Client: The target is a tail protein from metagenomes, possibly just one domain of it: MFYSFGLPIPANTLKTAPKELEVNLTWGVITEVEIRFPPRCVGLANIKILERRHQLWPTNLDEWFYGDDETIKWDEYHELFEMPAIFTLLGYNGDDTFPHTPIIRFEILHPLAAMAKYGGVSPYPQVRRITWEEL

The starting minibinder is: SVEDLMYRLMALMYRLQNLEELLVEVNEKMREAAEAGISANSPYARKLARARQKLYERMYRVRESMEAVIEELAQ

Co-folded model of the target and the binder:
């Protein structure tokens, strides 16, 4: 499945009071994430992705994605086995004149398809093991 | 499908096993820290306590998800 969300961020949206969009994803594995920054953002539109109440992306805390007429896309293996899969898209915009609407996209595959995408071959679930440091 | 539900249940069982093992590990680290004289208010001890609380919350969600799958399979 392929989810796509536009996050319209008004001009002068403060970092301390960002635009929020709550989305519910489906069961599976997130295998790719994409953020499209429209032209003329000039790094003023900023995006952060939370899973429930925890910053998931970018991985380094208190940082945000930003860009200008560019697409940020990366491969993932993020399991969505615990339902509901509640995500929050946060955005702030330092542009004093124009709104900006970045687009956030998720590729979500069935676990077998996700394993096959990365060269895995098992009829059994291959659940990533979590470490205590990740908590 | 039934096959998808069974796959989901098995995946949740593996996740729960991992979380149970992590809880043992965190409890061991908390015990070791106490034996070493590390204050419960230290940054390290507080990180362990937060990790344990997150484990309890996550184990609850996993069990709830498993129950929902089992109910669906029983239909």
């Amino acid at each position: 499945m392929f989810y796509s969300f536009g996050l319209p961020i008004p001009a002068n949206t403060l970092k301390t009071a960002p635009k929020e969009l709550e989305v519910n994803l489906t069961w599976g594995v997130i295998t790719e994430v994409e953020i499209r920054f429209p032209p003329r953002c000039v790094g003023l539109a900023n995006i952060k992705i939370l899973e429930r109440r925890h910053q998931l992306w970018p991985t380094n805390l208190d940082e945000w994605f930003y860009g200008d007429d560019e697409t940020i896309k990366w491969d993932e293996y993020h399991e969505l086995f615990e339902m509901p899969a509640i995500f929050t898209l946060l955005g702030y915009n330092g542009d004093d004149t124009f709104p900006h609407t970045p687009i956030i996209r998720f590729e979500i595959l069935h676990p077998l398809a996700a394993m096959a995408k990365y060269g895995g071959v098992s009829p059994y679930p291959q659940v990533r093991r979590i470490t205590w440091e990740e908590l | 499908s039934v096959e998808d539900l069974m796959y989901r249940l098995m995946a949740l069982m593996y996740r729960l096993q991992n979380l149970e093992e992590l809880l043992v590990e965190v409890n061991e680290k908390m015990r070791e820290a106490a034996e070493a004289g590390i204050s419960a208010n230290s940054p390290y001890a507080r990180k362990l306590a937060r990790a344990r609380q997150k484990l309890y919350e996550r184990m609850y969600r996993v069990r709830e998800s498993m129950e929902a799958v089992i109910e669906e399979l029983a239909q």

Consultant: Every structure and binding effect we discuss comes from computation, not from measurement.

Client: What does L55I do? L55, on the binder's second helix, rests against target L135.

Consultant: Predicted binding is improved, so this becomes the parent sequence. I55 still meets L135, while binder A51 loses its contact there. The branched shape of isoleucine may fit better, though the contacts alone don't explain the gain.

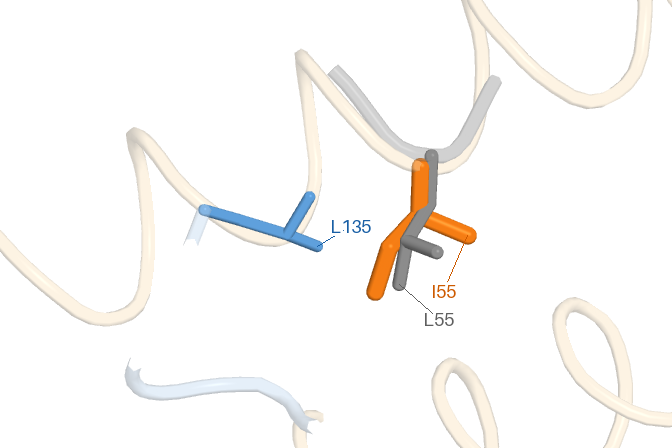
L55I beside target L135, with the old side chain in gray, the new one in orange and target residues in blue. Here and below, any dashes link polar atoms that lie close in one sampled model; the description keeps to bonds found in a majority of the models.

Client: And R8Q, on the first helix, where the arginine lies against target W27?

Consultant: Predicted binding is essentially unchanged, and the parent sequence stays. Glutamine also reaches W27, which suggests this contact needs no positive charge.

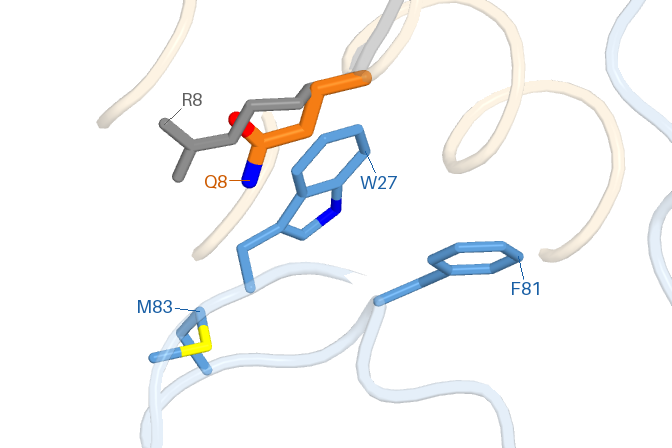
R8Q with target W27, F81 and M83.

Client: What about M10D/L12A/V26A/K54F? The original residues touch target P125, F81, W132 and L135, respectively.

Consultant: Computed binding goes down sharply, and no reliable bound arrangement emerges. Putting a charge beside proline and shortening nonpolar side chains beside aromatic rings could both be costly, but no single mutation can be blamed.

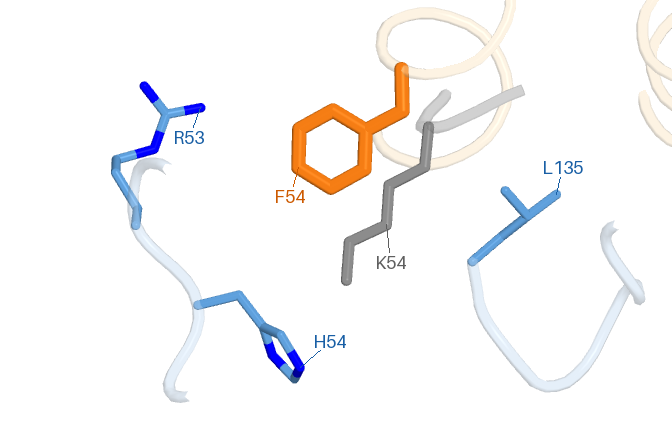
K54F with target R53, H54 and L135.

Client: E35A changes a first-helix residue with no lasting target contact. How does it fare?

Consultant: It is about level by the score and isn't kept. Alanine stays clear of the target too. Binder K47 picks up a contact with target E133, to no evident benefit.

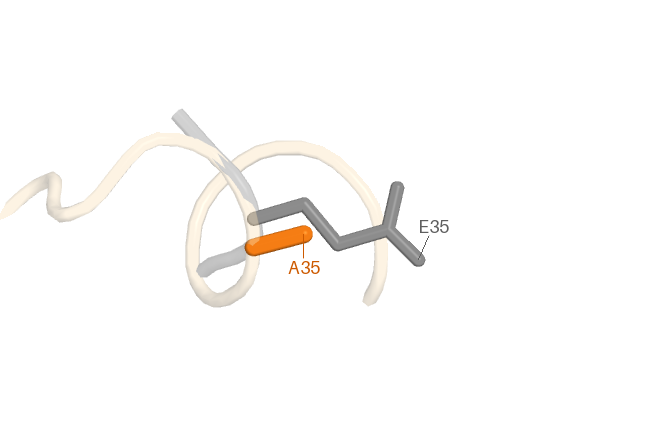
E35A, with the old binder laid onto the new pose and no target residue close enough to draw.

Client: Suppose we combine R8Q/Y14L. Binder R8 touches target W27, and binder Y14 covers target P125 and V127.

Consultant: Predicted affinity is about the same, so neither is adopted here. Q8 keeps W27 and hydrogen-bonds to the backbone of target F81. L14 holds the tyrosine's contacts, although binder A11 loses target P125. An aromatic ring seems unnecessary at position 14.

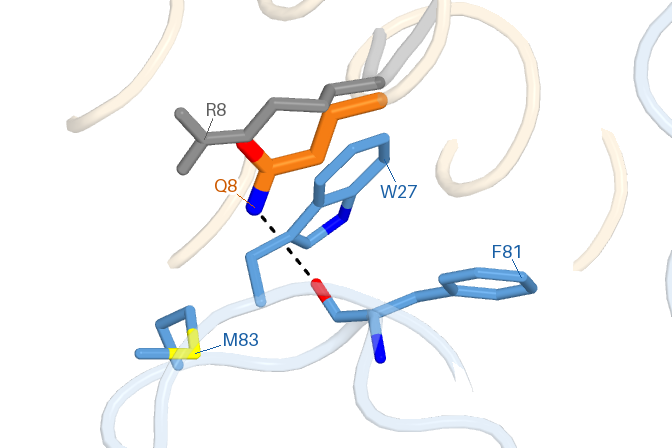
R8Q with target W27, F81 and M83.

Client: How about R8Q/A11Y/Y14L/K54R? Besides those contacts at 8 and 14, binder A11 sits by target F81 and P125, and binder K54 by target L135.

Consultant: Predicted affinity is higher, and all four enter the parent sequence. Y11 spreads across target W27, F81, P111, P125 and Q126, L14 adds Q126, and R54 hydrogen-bonds to the L135 backbone. Binder D4 loses its hydrogen bond to target H110, and binder Y7 leaves W27 and P111.

Since R8Q/Y14L made no difference, the gain probably involves A11Y, K54R or both. A large ring would suit that patch of aromatics and prolines, but its effect isn't isolated.

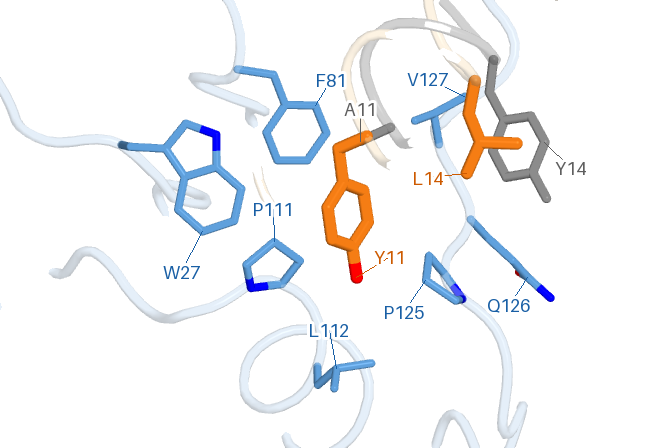
A11Y and Y14L with target W27, F81, P111, L112, P125, Q126 and V127.

Client: In this parent sequence, A51 on the second helix touches target W132. What happens with A51R?

Consultant: Predicted binding is greatly reduced, and the complex can't be modelled with confidence. My inference is that alanine fits a tight space beside the tryptophan, where a long, charged side chain has no room.

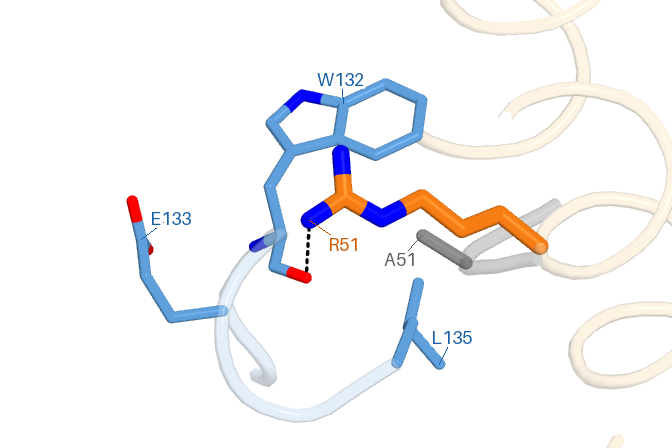
A51R with target W132, E133 and L135.

Client: One helical turn away, binder K47 lies along target W132 and E133. What does K47H give?

Consultant: Computed binding goes up, and H47 is carried forward. It retains both contacts and adds a hydrogen bond to the E133 backbone. A compact ring with polar nitrogens plausibly lets it lie against tryptophan while also engaging the main chain.

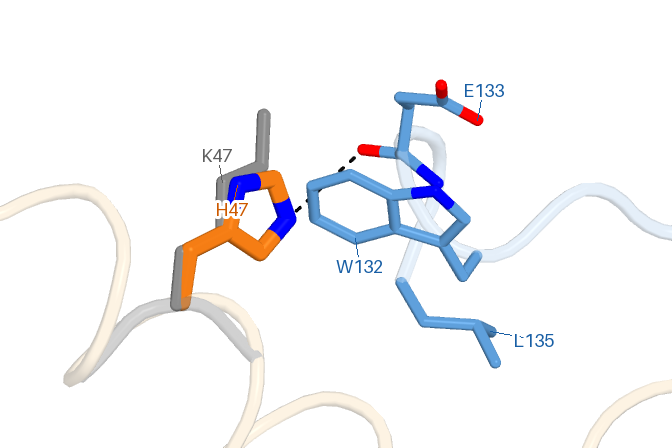
K47H with target W132, E133 and L135.

Client: Next is M10I/L22V, both on the first helix. M10 touches target P125, while L22 spans target I130, T131 and W132.

Consultant: This design is superior by the score and becomes the parent sequence. I10 stays on P125, and V22 keeps only W132. Binder N18 gains contact with target R129 and binder E25 with W132, while binder R58 loses target I130. The smaller valine may let this stretch of target settle differently, but the two mutations can't be separated.

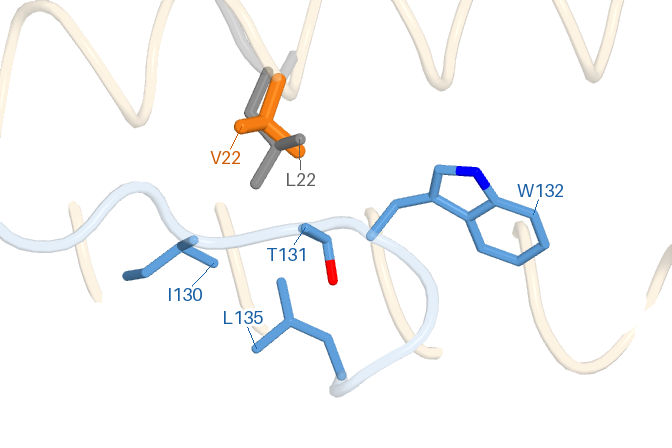
L22V with target I130, T131, W132 and L135.

Client: What of L12V/K29R? Binder L12 meets target F81 and E82, and binder K29 meets target W132.

Consultant: There is no real change in predicted binding, so the parent sequence stands. V12 only grazes F81, and R29 remains against W132. Leucine's full reach may be dispensable, unless the arginine makes up for its loss.

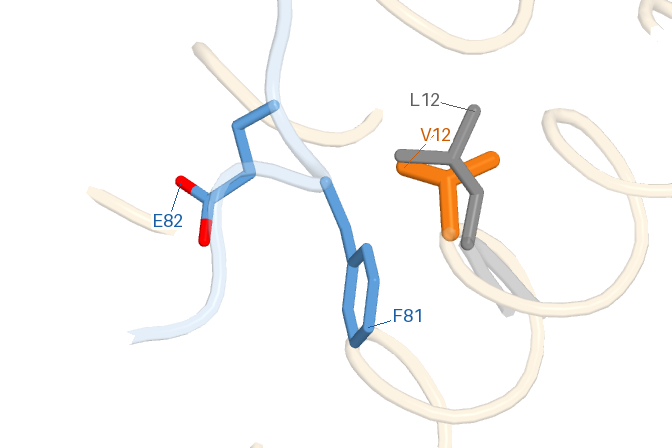
L12V with target F81 and E82.

Client: Binder N18 contacts target R129 and I130 and hydrogen-bonds to the I130 backbone. How does N18F compare?

Consultant: Predicted affinity is much lower. Phenylalanine touches target V127 and R129 but loses I130, and a salt bridge gained between binder R15 and target E82 doesn't compensate. The ring cannot replace the amide's hydrogen bond, which likely helps hold this loop against the helix.

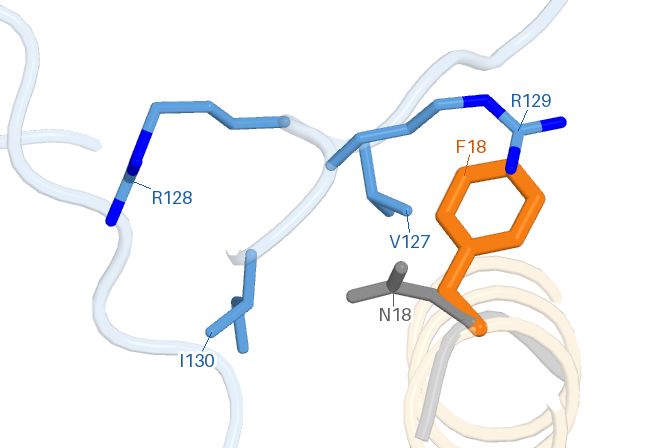
N18F with target V127, R128, R129 and I130.

Client: And H47Y? In the current parent sequence, H47 touches target W132 and E133 and hydrogen-bonds to the backbones of target E133 and L135.

Consultant: That is far inferior by the score. Y47 keeps W132 and the E133 hydrogen bond, but not the one to L135. Binder R50 also loses its bond to L135, and binder Y44 comes off W132, although binder E25 gains a hydrogen bond there. The longer ring probably disturbs the fit around the end of the target chain.

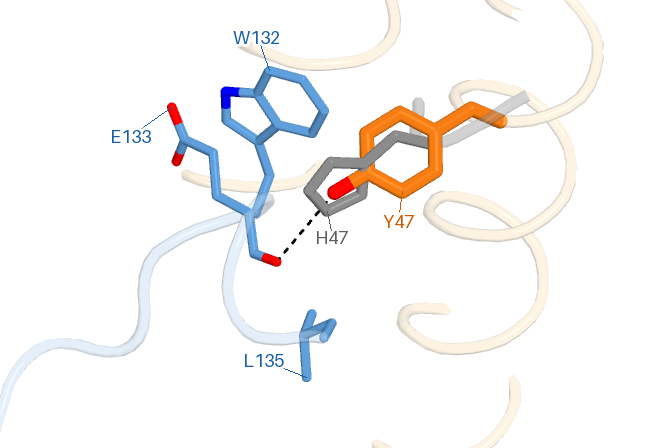
H47Y with target W132, E133 and L135.

Client: Consider R15K/R50E. Binder R15 forms a salt bridge with target E79, lies on target V127 and I130, and hydrogen-bonds to the target R128 backbone. Binder R50 bonds to the backbone of target L135.

Consultant: Computed binding falls steeply. K15 preserves everything but the I130 contact, while E50 has no stable contact at all. Glutamate can't donate arginine's hydrogen bond and may be repelled if L135 ends in a free carboxylate. Either mutation could contribute.

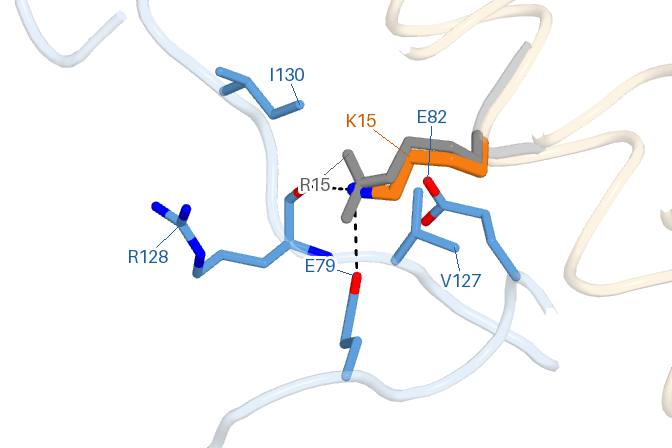
R15K with target E79, E82, V127, R128 and I130.

Client: What about Y11F/E21R? Binder Y11 nestles among target W27, F81, P111 and P125, and binder E21 pairs with target R129 in a salt bridge.

Consultant: Predicted binding is reduced. F11 keeps the same neighbors, whereas R21 now puts a positive charge near R129. Turning attraction into repulsion is the likelier cause, though the missing tyrosine hydroxyl can't be ruled out.

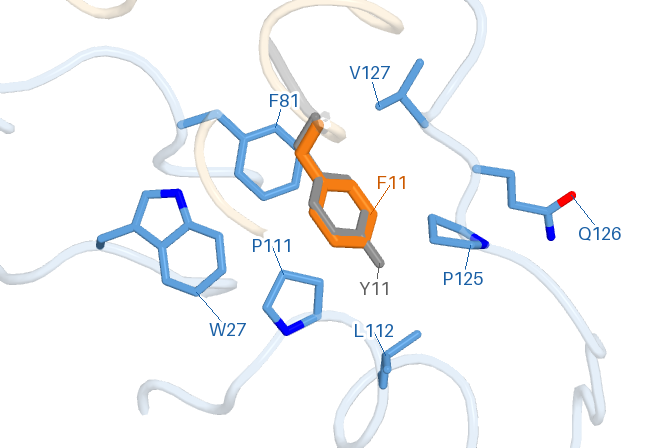
Y11F with target W27, F81, P111, L112, P125, Q126 and V127.

Client: Does K29R do anything by itself, where the lysine leans on target W132?

Consultant: Predicted affinity is effectively unchanged, and K29 stays. Arginine makes the same contact, so either long, basic side chain seems to serve. This also suggests it wasn't hiding a large cost from L12V.

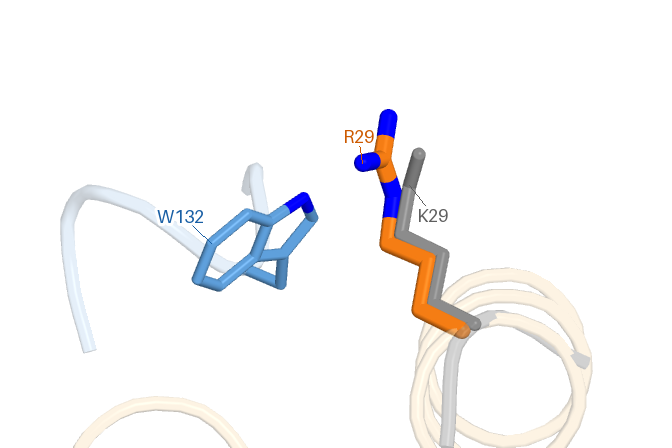
K29R with target W132.

Client: Q53, on the binder's second helix, has no consistent target contact. What comes of Q53R?

Consultant: Computed binding holds about steady, and the mutation isn't retained. Arginine finds no partner either, so the added charge presumably just faces solvent.

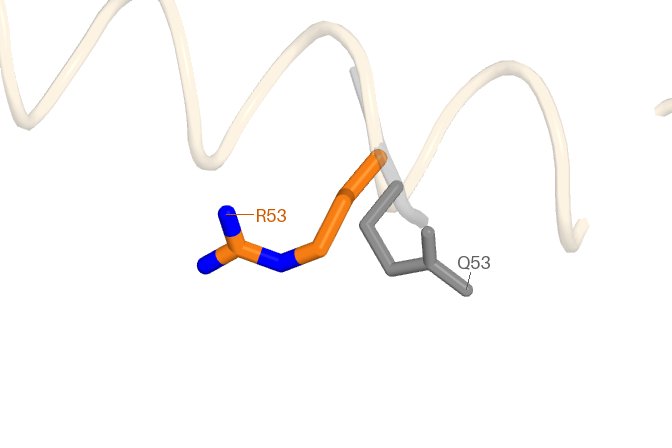
Q53R, with no target residue close enough to draw.

Client: How does L14Y/N18Q/M30E/N41S fare? Binder L14 covers target P125, Q126 and V127, and binder N18 touches target R129 and bonds to the target I130 backbone. Binder M30 and N41 make no steady contact.

Consultant: It is inferior by the score. Y14 loses Q126, and Q18 still touches R129 and I130 but shifts its hydrogen bond to the target R128 backbone. The salt bridge from binder E21 to R129 disappears, as does binder R50's bond to target L135. E30 and S41 remain off the interface. As with N18F, the I130 hydrogen bond is gone, which hints that asparagine's length matters, though the four mutations share the result.

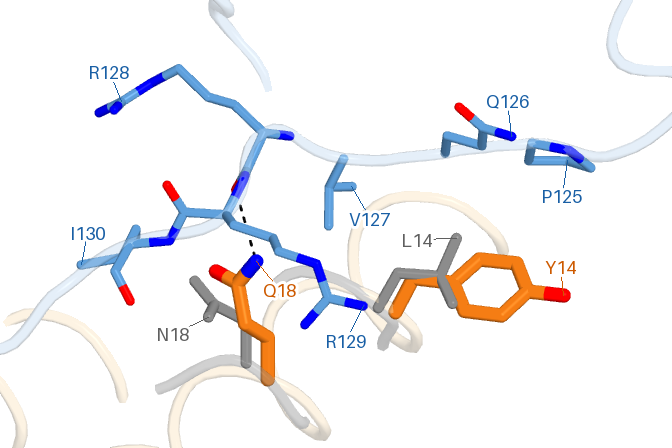
N18Q and L14Y with target P125, Q126, V127, R128, R129 and I130.

Client: And R15N/R54K? Binder R15 links target E79, V127, R128 and I130, while binder R54 lies on target L135 and bonds to its backbone.

Consultant: Predicted affinity drops a long way. N15 only brushes target E79, F81, E82 and V127. K54 still touches L135, but the hydrogen bonds to it from binder positions 47, 50 and 54 are all lost. Binder R58 also stops lying against E82, while binder L19 and V22 gain I130. Both sites appear weakened, so the loss can't be assigned to one.

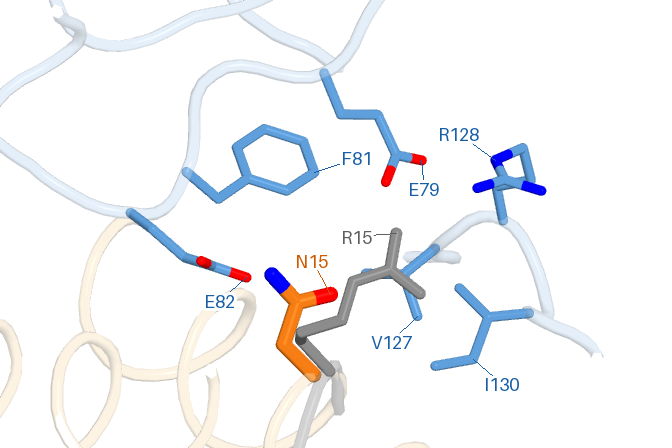
R15N with target E79, F81, E82, V127, R128 and I130.

Client: What does R15M do alone, starting from those same arginine contacts?

Consultant: Computed binding goes down. Methionine touches target F81, E82 and V127 but gives up the E79 salt bridge, the R128 hydrogen bond and I130. Binder L19 gains I130, and binder L12 loses E82. Arginine seems to combine charge, hydrogen bonding and reach: lysine kept the polar contacts, but none of the replacements touched I130.

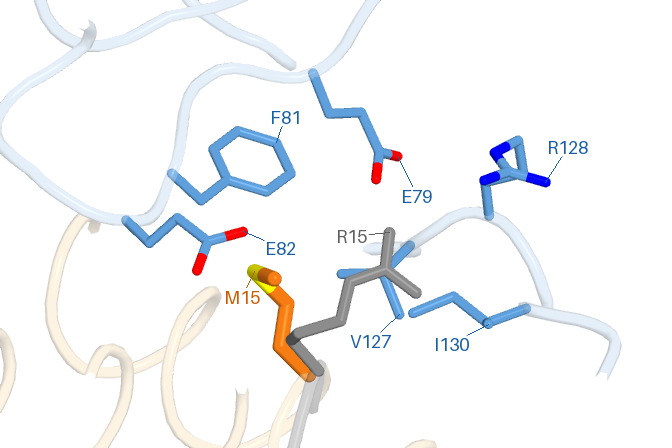
R15M with target E79, F81, E82, V127, R128 and I130.

Client: Which design is best overall?

Consultant: The one carrying R8Q/M10I/A11Y/Y14L/L22V/K47H/K54R/L55I. Its predicted binding is greatly improved over the start, and its interface is modelled with confidence.

Its sequence is: SVEDLMYQLIYLMLRLQNLEEVLVEVNEKMREAAEAGISANSPYARHLARARQRIYERMYRVRESMEAVIEELAQ

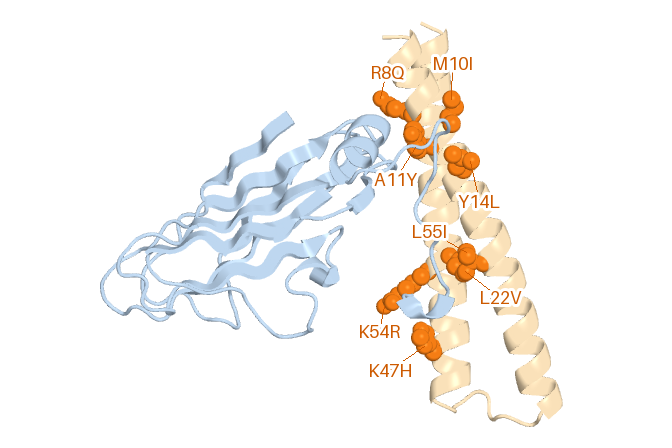
The whole final complex, with the target in pale blue, the binder in pale orange and side chains that differ from the start as orange spheres.

Client: So what does this target want from a binder?

Consultant: On the binder's first helix, the predictions favor an aromatic residue at 11 against target W27, F81, P111 and P125, with nonpolar neighbors at 10 and 14. They favor arginine at 15 for target E79 and the R128 backbone, asparagine at 18 for the target I130 backbone, and glutamate at 21 opposite target R129.

Around target W132 and L135, they favor compact residues at binder 22 and 51, histidine at 47, isoleucine at 55, and arginines at 50 and 54 to donate backbone hydrogen bonds. Binder R58 and R61 form salt bridges with target E82, though neither was varied. Some of these preferences rest on combined mutations and are less certain.

Binder positions 8, 29, 35 and 53 tolerate the substitutions tried, as 12 does valine. The predictions argue against bulky residues at 18 and 51, tyrosine at 47 and giving up arginine at 15, and more tentatively against reversing the charge at 21 or 50.